Q: The target is a DUF4177 domain-containing protein from Prevotellaceae: MWGIYYKVNGKGQYKNYMDGTYTEMKKASDELIARATAKGFKMIRRAQGTGGVNLTYSDGKTRVEIVYVENERDREWLAFFDKCQAEREAKAA

The starting nanobody, numbered sequentially along its chain, is: QVQLVESGGGLVQPGGSLRLSCAASGFTISTAFMGWYRQAPGKQRELVARFAEGVSADYADSVKGRFTISGDNAKNTVYLQMNSLKPEDTAVYYCNARLLVGGYYFDYYDYWGQGTQVTVSS

The predicted pose of the binder on its target:
Amino acid sequence: MWGIYYKVNGKGQYKNYMDGTYTEMKKASDELIARATAKGFKMIRRAQGTGGVNLTYSDGKTRVEIVYVENERDREWLAFFDKCQAEREAKAA
Amino acid sequence: QVQLVESGGGLVQPGGSLRLSCAASGFTISTAFMGWYRQAPGKQRELVARFAEGVSADYADSVKGRFTISGDNAKNTVYLQMNSLKPEDTAVYYCNARLLVGGYYFDYYDYWGQGTQVTVSS
């Protein structure tokens, strides 16, 4: 099971865009990237690690992180990471 | 060289308590995501507890209210206090450290200890 998640300008929690098979994820990703490109967004970063792939797109004002995860453990880890960031941000405010 | 060394496992009766320790070297525990996992015979390794500096801990539902994860930064050591132990808690307990590369959740190193056996039996 694949998931696409995203975060705008590094704020808040990662939001789920879709869950599906590899083929469904690939189709959804191609459509999402085509829309972003049509709006003037360009890839400014691609990172690939043990837990998945992260793409960052920007139009110079807005930055969108797109994250691809394959399995349930990485999804649970993403949720824990979001919790950690939220709690740390709340303490810093 | 990152190293995690668990200790404190053993045989206890139901209702008893144990405190597991995980001494870390090669990194500072306050910069990592620290956790305890366990694996019973014939089962997959499962999360027991995890936390990070300044963040409330996560617990498996099966251990909430009985187990407590904590850290001592001065000793670079993580603990698991296990109370009200049940036969179902019998497993090898593993310390885990997840160190992020560049601050990205997907890019990390996982380090594991060799495990310590906990057996809860009358």

A: All structures and binding effects here are predicted rather than measured.

Q: Would the binder replacements S56→D and Y105→R tighten or loosen the grip on the target?

A: Loosen it, by prediction. In the parent sequence, the best design so far, S56 hydrogen-bonds to target K83 and E87, while Y105 rests against target W77, L78 and F81. The mutant cannot be placed reliably, so repulsion between the new aspartate and E87 is only a possibility.

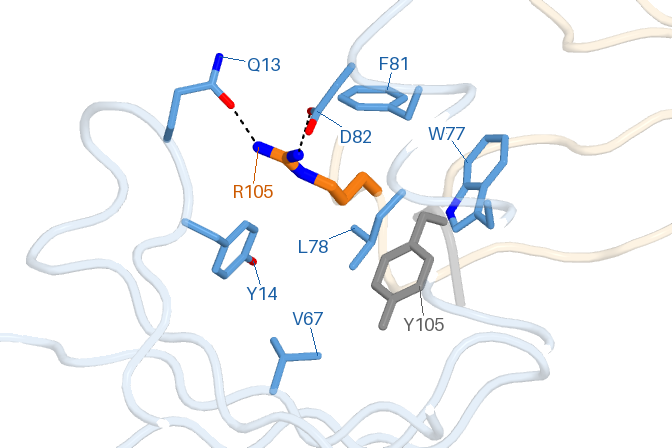
Y105→R near target W77, L78 and F81, with the old side chain gray, the new one orange and target residues blue. In every panel, a dashed line is a polar contact in that particular model; the discussion ignores those that don't recur across predictions.

Q: For R50→F with R98→V, which way does binding move?

A: Upward: predicted binding improves. F50 keeps the contacts with target W77 and F80 and adds E76. V98 stays against W77 while removing a positive charge near target R73, which now hydrogen-bonds to binder Y37. Better aromatic packing or less repulsion could explain the gain. This becomes the parent sequence.

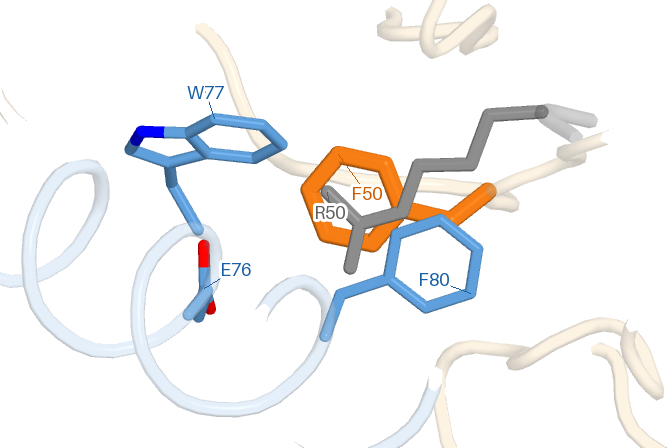
R50→F beside target E76, W77 and F80.

Q: What is the verdict on V55→A with Y108→S: help, hindrance or neither?

A: Neither, really, for modelled binding, so the parent sequence stays. A55 touches target C84 but no longer R88. S108 gives up the ring's packing against target T50, G51 and W77, but hydrogen-bonds to T50. Binder V98 and D110 also reach that threonine, perhaps compensating.

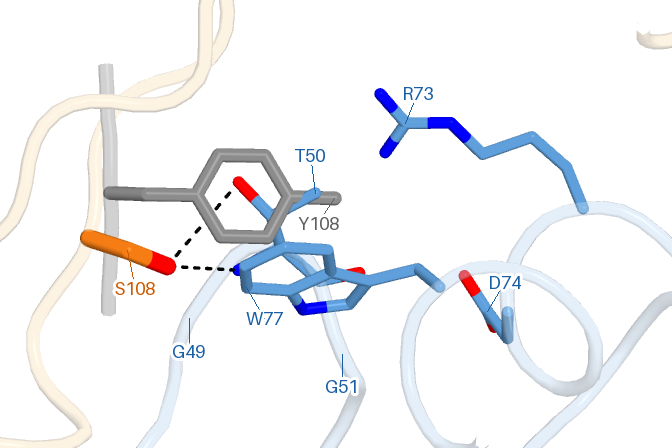
Y108→S beside target T50, G51 and W77.

Q: Would a mutant with G54→R, D58→F, L100→V and Y104→D be preferred over the parent sequence?

A: No, the parent sequence is predicted to bind far better. Its G54 backbone bonds to target K91, D58 pairs with target K83, L100 touches target W77 and F81, and Y104 bonds to target R45. All are put at risk, but without a dependable mutant structure the cause is unclear.

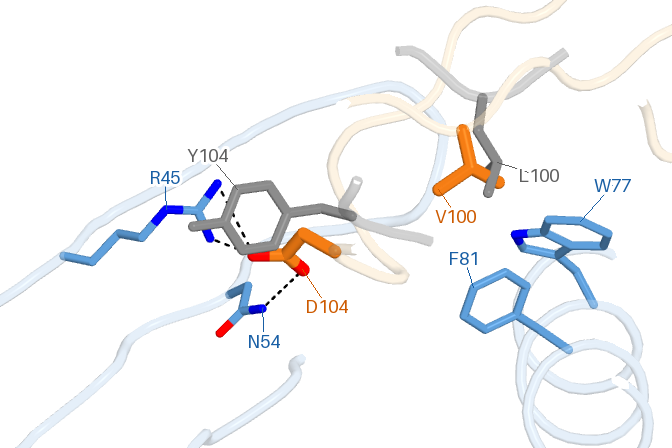
Y104→D and L100→V with target R45, N54, W77 and F81.

Q: Assume V55→F, D58→S, V98→R and D110→E are introduced. Is binding predicted to drop?

A: No, it's predicted to rise. F55 spans target C84, E87 and R88, where valine misses E87, so the ring may cover this helix better. E110 keeps the salt bridge to target R73. The gain comes although S58 loses the salt bridge to target K83 and R98 returns a positive charge near R73. All four replacements carry forward.

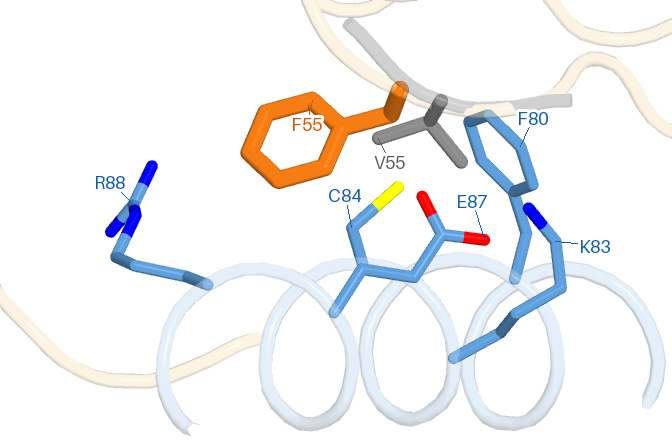
V55→F beside target C84, E87 and R88.

Q: Would F50→R with E110→D tighten or loosen the grip?

A: Loosen it, the predictions say. R50 still meets target W77 and F80 but loses E76, and the shorter D110 loses its salt bridge to target R73. Either loss could matter.

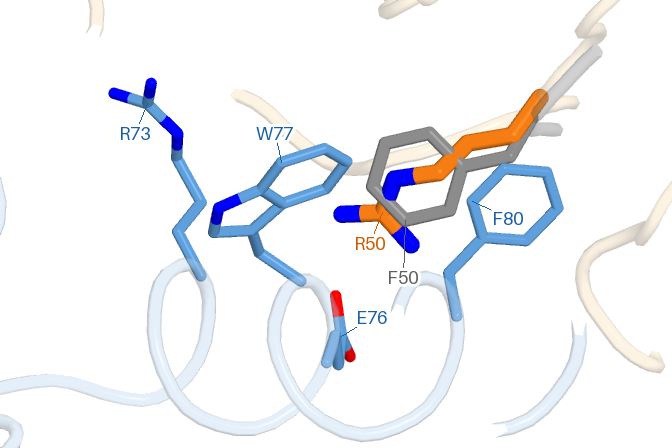
F50→R near target R73, E76, W77 and F80.

Q: For A52→P with F106→L, what is the direction of any change?

A: Downward: computed binding deteriorates. P52 touches target F80 as alanine does. L106 keeps the backbone bonds to target T50 and G51 and gains V53, but leaves target A47, Q48 and G49. Leucine may cover that stretch less well, or proline may strain the binder's CDR2 loop.

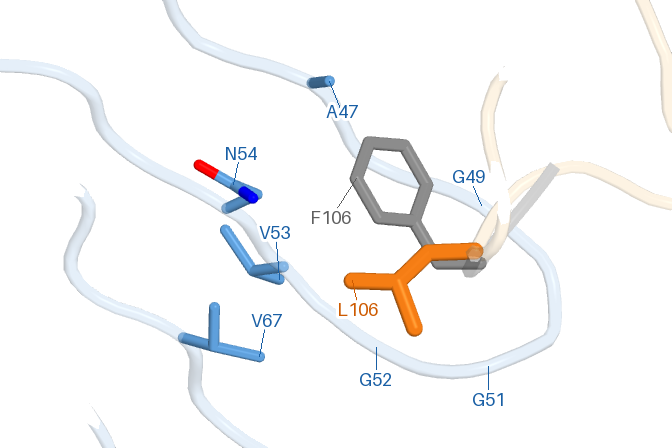
F106→L among target A47, G49, G51 and N54.

Q: Are F50→R, Y104→G, Y105→F and Y108→L together a help, a hindrance or neither?

A: A large hindrance to predicted binding. The parent sequence sets the rings of F50, Y105 and Y108 around target W77, and Y104 against target R45. Removing most of those rings may cost packing, though no trustworthy arrangement emerges to show it.

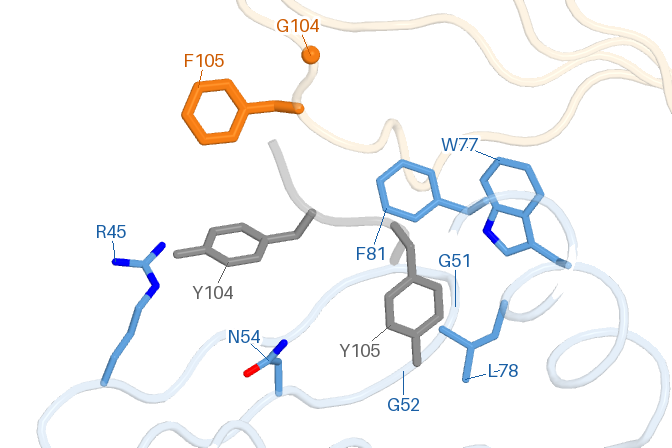
Y105→F and Y104→G, laid onto the parent sequence's pose, near target R45, W77 and F81.

Q: Would F55→V with E110→D be preferred over the parent sequence?

A: No, the parent sequence is expected to bind better. V55 loses target E87, while D110 this time keeps the salt bridge to target R73. Added hydrogen bonds from CDR2 to target K83 and R88 apparently don't compensate. That suggests the ring at 55 is useful, without isolating it.

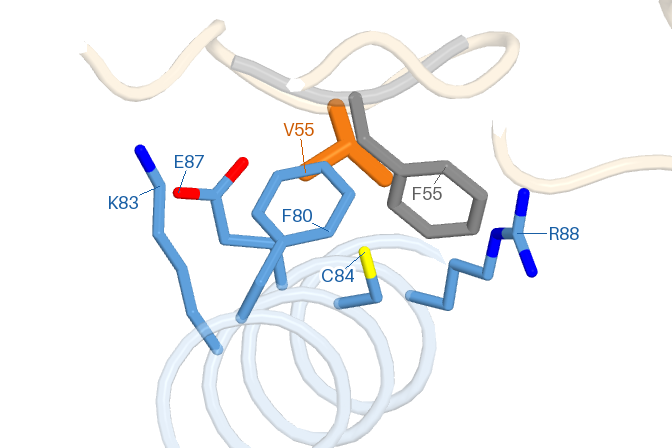
F55→V beside target C84, E87 and R88.

Q: Assume Y104→G and Y105→R are introduced. Does binding drop?

A: Yes, it's predicted to drop. G104 loses the hydrogen bond to target R45 and only grazes it. R105 retains tyrosine's contacts, adding a hydrogen bond to target Y14 and a salt bridge to target E65. Placing a charge among hydrophobic residues may offset those gains, or glycine may slacken the CDR3 loop, where F106 loses a backbone bond to target T50.

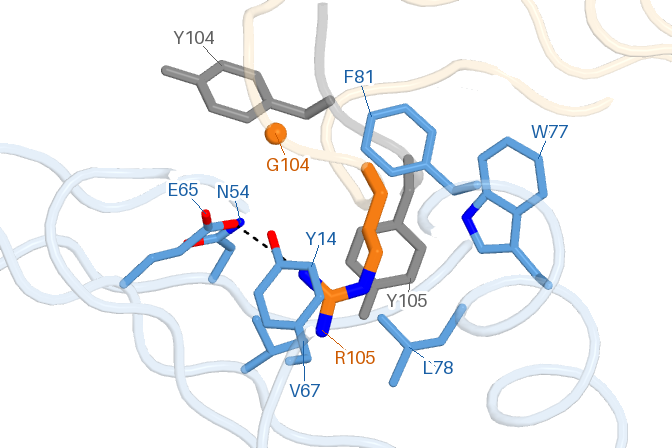
Y105→R and Y104→G with target Y14, N54, E65 and W77.

Q: Would F33→K with L100→I tighten or loosen the grip?

A: Loosen it greatly, by prediction. Binder F33 lies against target W77, F80 and C84, and binder L100 against W77 and F81. Lysine probably suits that nonpolar helix face poorly, but the mutant's placement is too uncertain to confirm this.

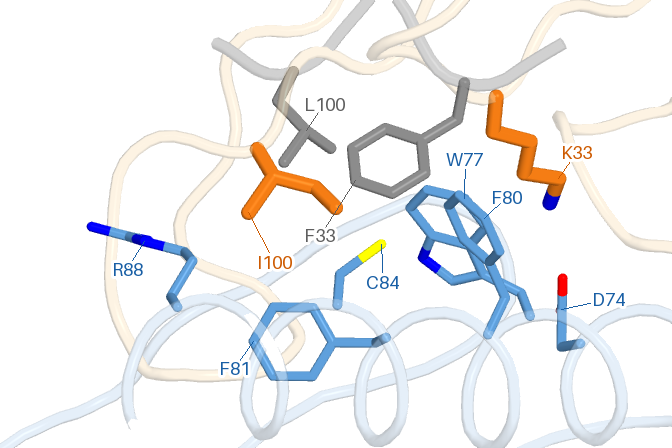
F33→K and L100→I near target W77, F80, F81 and C84.

Q: For F50→Y, A52→S, L100→I and Y108→S, which way does binding go?

A: Downward, as modelled. Y50 loses target E76, I100 loses target F81, and S108 keeps only a backbone bond to target T50. S52 still touches target F80. Thinner packing may outweigh a new salt bridge from binder R98 to target D74. Y108→S also appears in the earlier neutral mutant, so it need not be the cause.

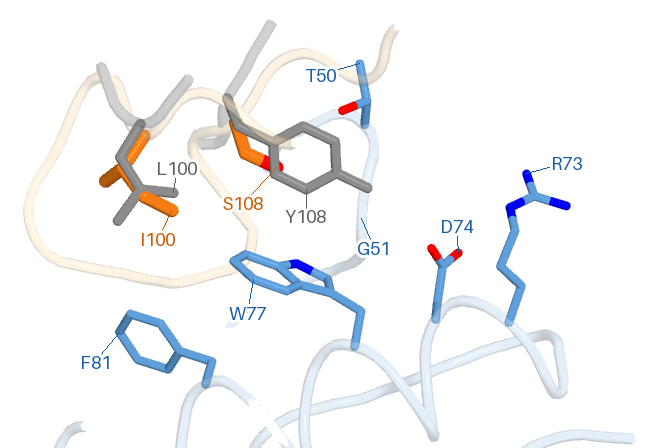
Y108→S and L100→I with target T50, G51, W77 and F81.

Q: What is the verdict on S56→G, N96→Y, Y104→W and Y108→E?

A: A major hindrance to computed binding, with no reliable bound structure. Glycine removes the hydroxyl that bonds to target E87, and tryptophan replaces a tyrosine bonded to target R45. Glutamate puts charge where a ring meets target T50, G51 and W77, while Y96 adds bulk where asparagine just brushes target R73. Their effects can't be separated.

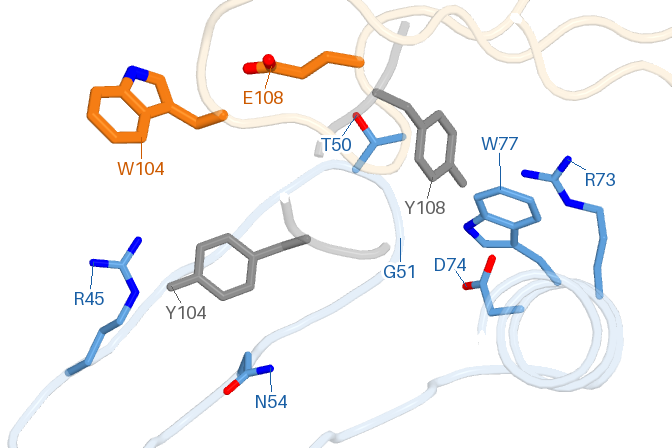
Y104→W and Y108→E, laid onto the parent sequence's pose, near target R45, T50 and W77.

Q: Would F50→W, L100→F, Y108→L and E110→F be preferred over the parent sequence?

A: No, the parent sequence binds far better in the predictions. The binder shifts: W50 loses target E76, F100 has no stable partner, and L108 moves to target V53. F110 touches target R73 and W77 but cannot form a salt bridge. The larger rings may not fit the original arrangement.

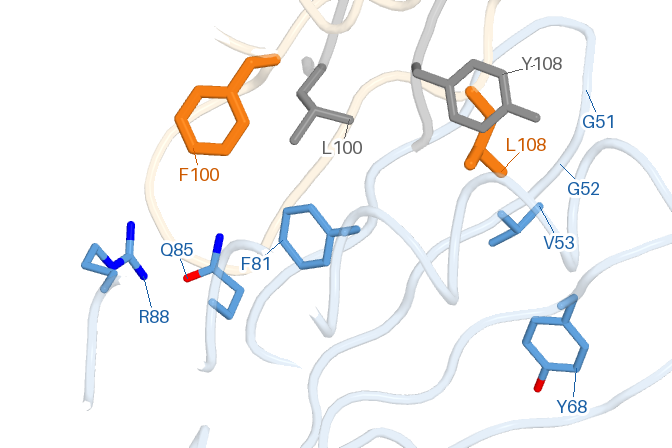
Y108→L and L100→F, with the old binder laid onto the new pose, near target G51, V53 and F81.

Q: Assume F50→W, F55→W, R98→W and F106→H are introduced. Is binding predicted to drop?

A: Yes, it's predicted to drop steeply. In the parent sequence, F50, F55 and R98 line the target helix, while F106 covers the target loop around G49 and G51. Tryptophans might crowd the helix, and histidine is more polar than phenylalanine, but the new contacts are unresolved.

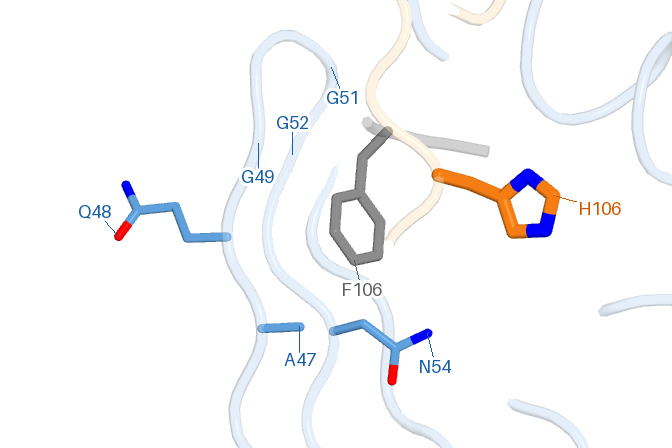
F106→H, laid onto the parent sequence's pose, near target A47, G49, G51 and N54.

Q: Would F50→A, S56→T and F106→L tighten or loosen the grip?

A: Loosen it sharply, as computed. T56 preserves serine's hydrogen bonds, but A50 loses target E76. L106 merely skims target G51, N54 and V67, without the backbone bonds to target T50 and G51. Losing both rings is the likelier explanation.

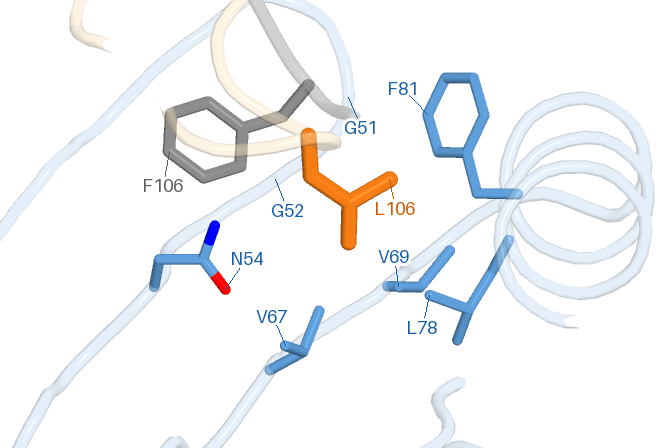
F106→L near target G51, N54 and V67.

Q: For E53→I, Y104→S and Y105→I, what is the direction of any change?

A: Upward: predicted binding improves greatly. S104 hydrogen-bonds to target N54 instead of R45. I105 keeps target V67, W77, L78 and F81, adding packing and a backbone bond to target Y14. Binder F106 now reaches target V67, D74 and W77, although binder L100 leaves W77 and F81. Smaller side chains may let CDR3 settle between the target's strands and helix. Binder position 53 has no lasting contact before or after, so contacts don't explain any part it plays. All three replacements are kept.

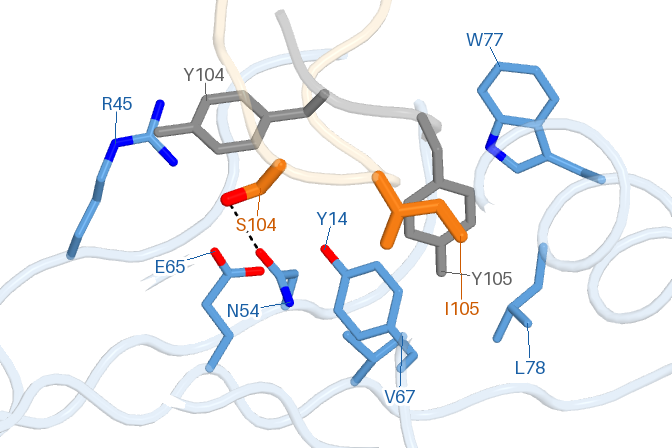
Y105→I and Y104→S with target Y14, R45, N54, V67 and W77.

Q: Which design is best overall?

A: That mutant, predicted to bind far better than the start. It carries R50→F, E53→I, V55→F, D58→S, Y104→S, Y105→I and D110→E: QVQLVESGGGLVQPGGSLRLSCAASGFTISTAFMGWYRQAPGKQRELVAFFAIGFSASYADSVKGRFTISGDNAKNTVYLQMNSLKPEDTAVYYCNARLLVGGSIFDYYEYWGQGTQVTVSS

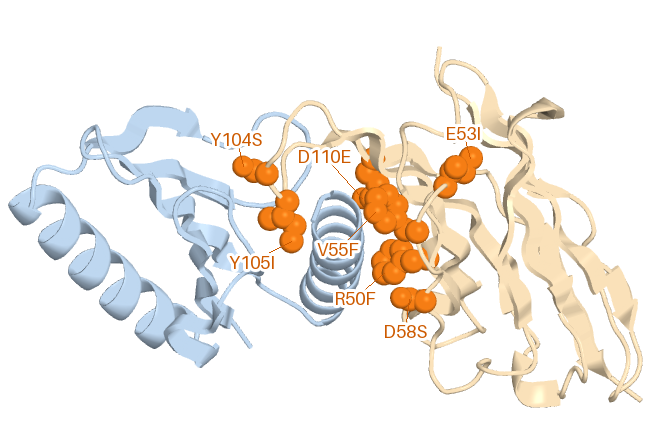
The whole final complex, with the target pale blue, the binder pale orange and side chains that differ from the start as orange spheres.

Q: What does this target want from a binder?

A: The predictions favor nonpolar cover for the target helix around W77, F80 and C84, supplied by phenylalanines at binder positions 33, 50 and 55. In CDR3, they favor small, polar S104 together with hydrophobic I105 and aromatic F106, reaching between that helix and the strands. Binder Y108 lies along target T50 and G51, though serine is tolerated there in one combination. Polar contacts complete the favored interface: binder S56 with target K83 and E87, binder D107 with target R45, and binder E110 with target R73.

They disfavor combinations that put charge at binder positions 33, 50, 105 or 108, replace F106 with leucine or histidine, or load several larger rings against the helix. Because every mutant combines replacements, these single-position preferences remain inferences.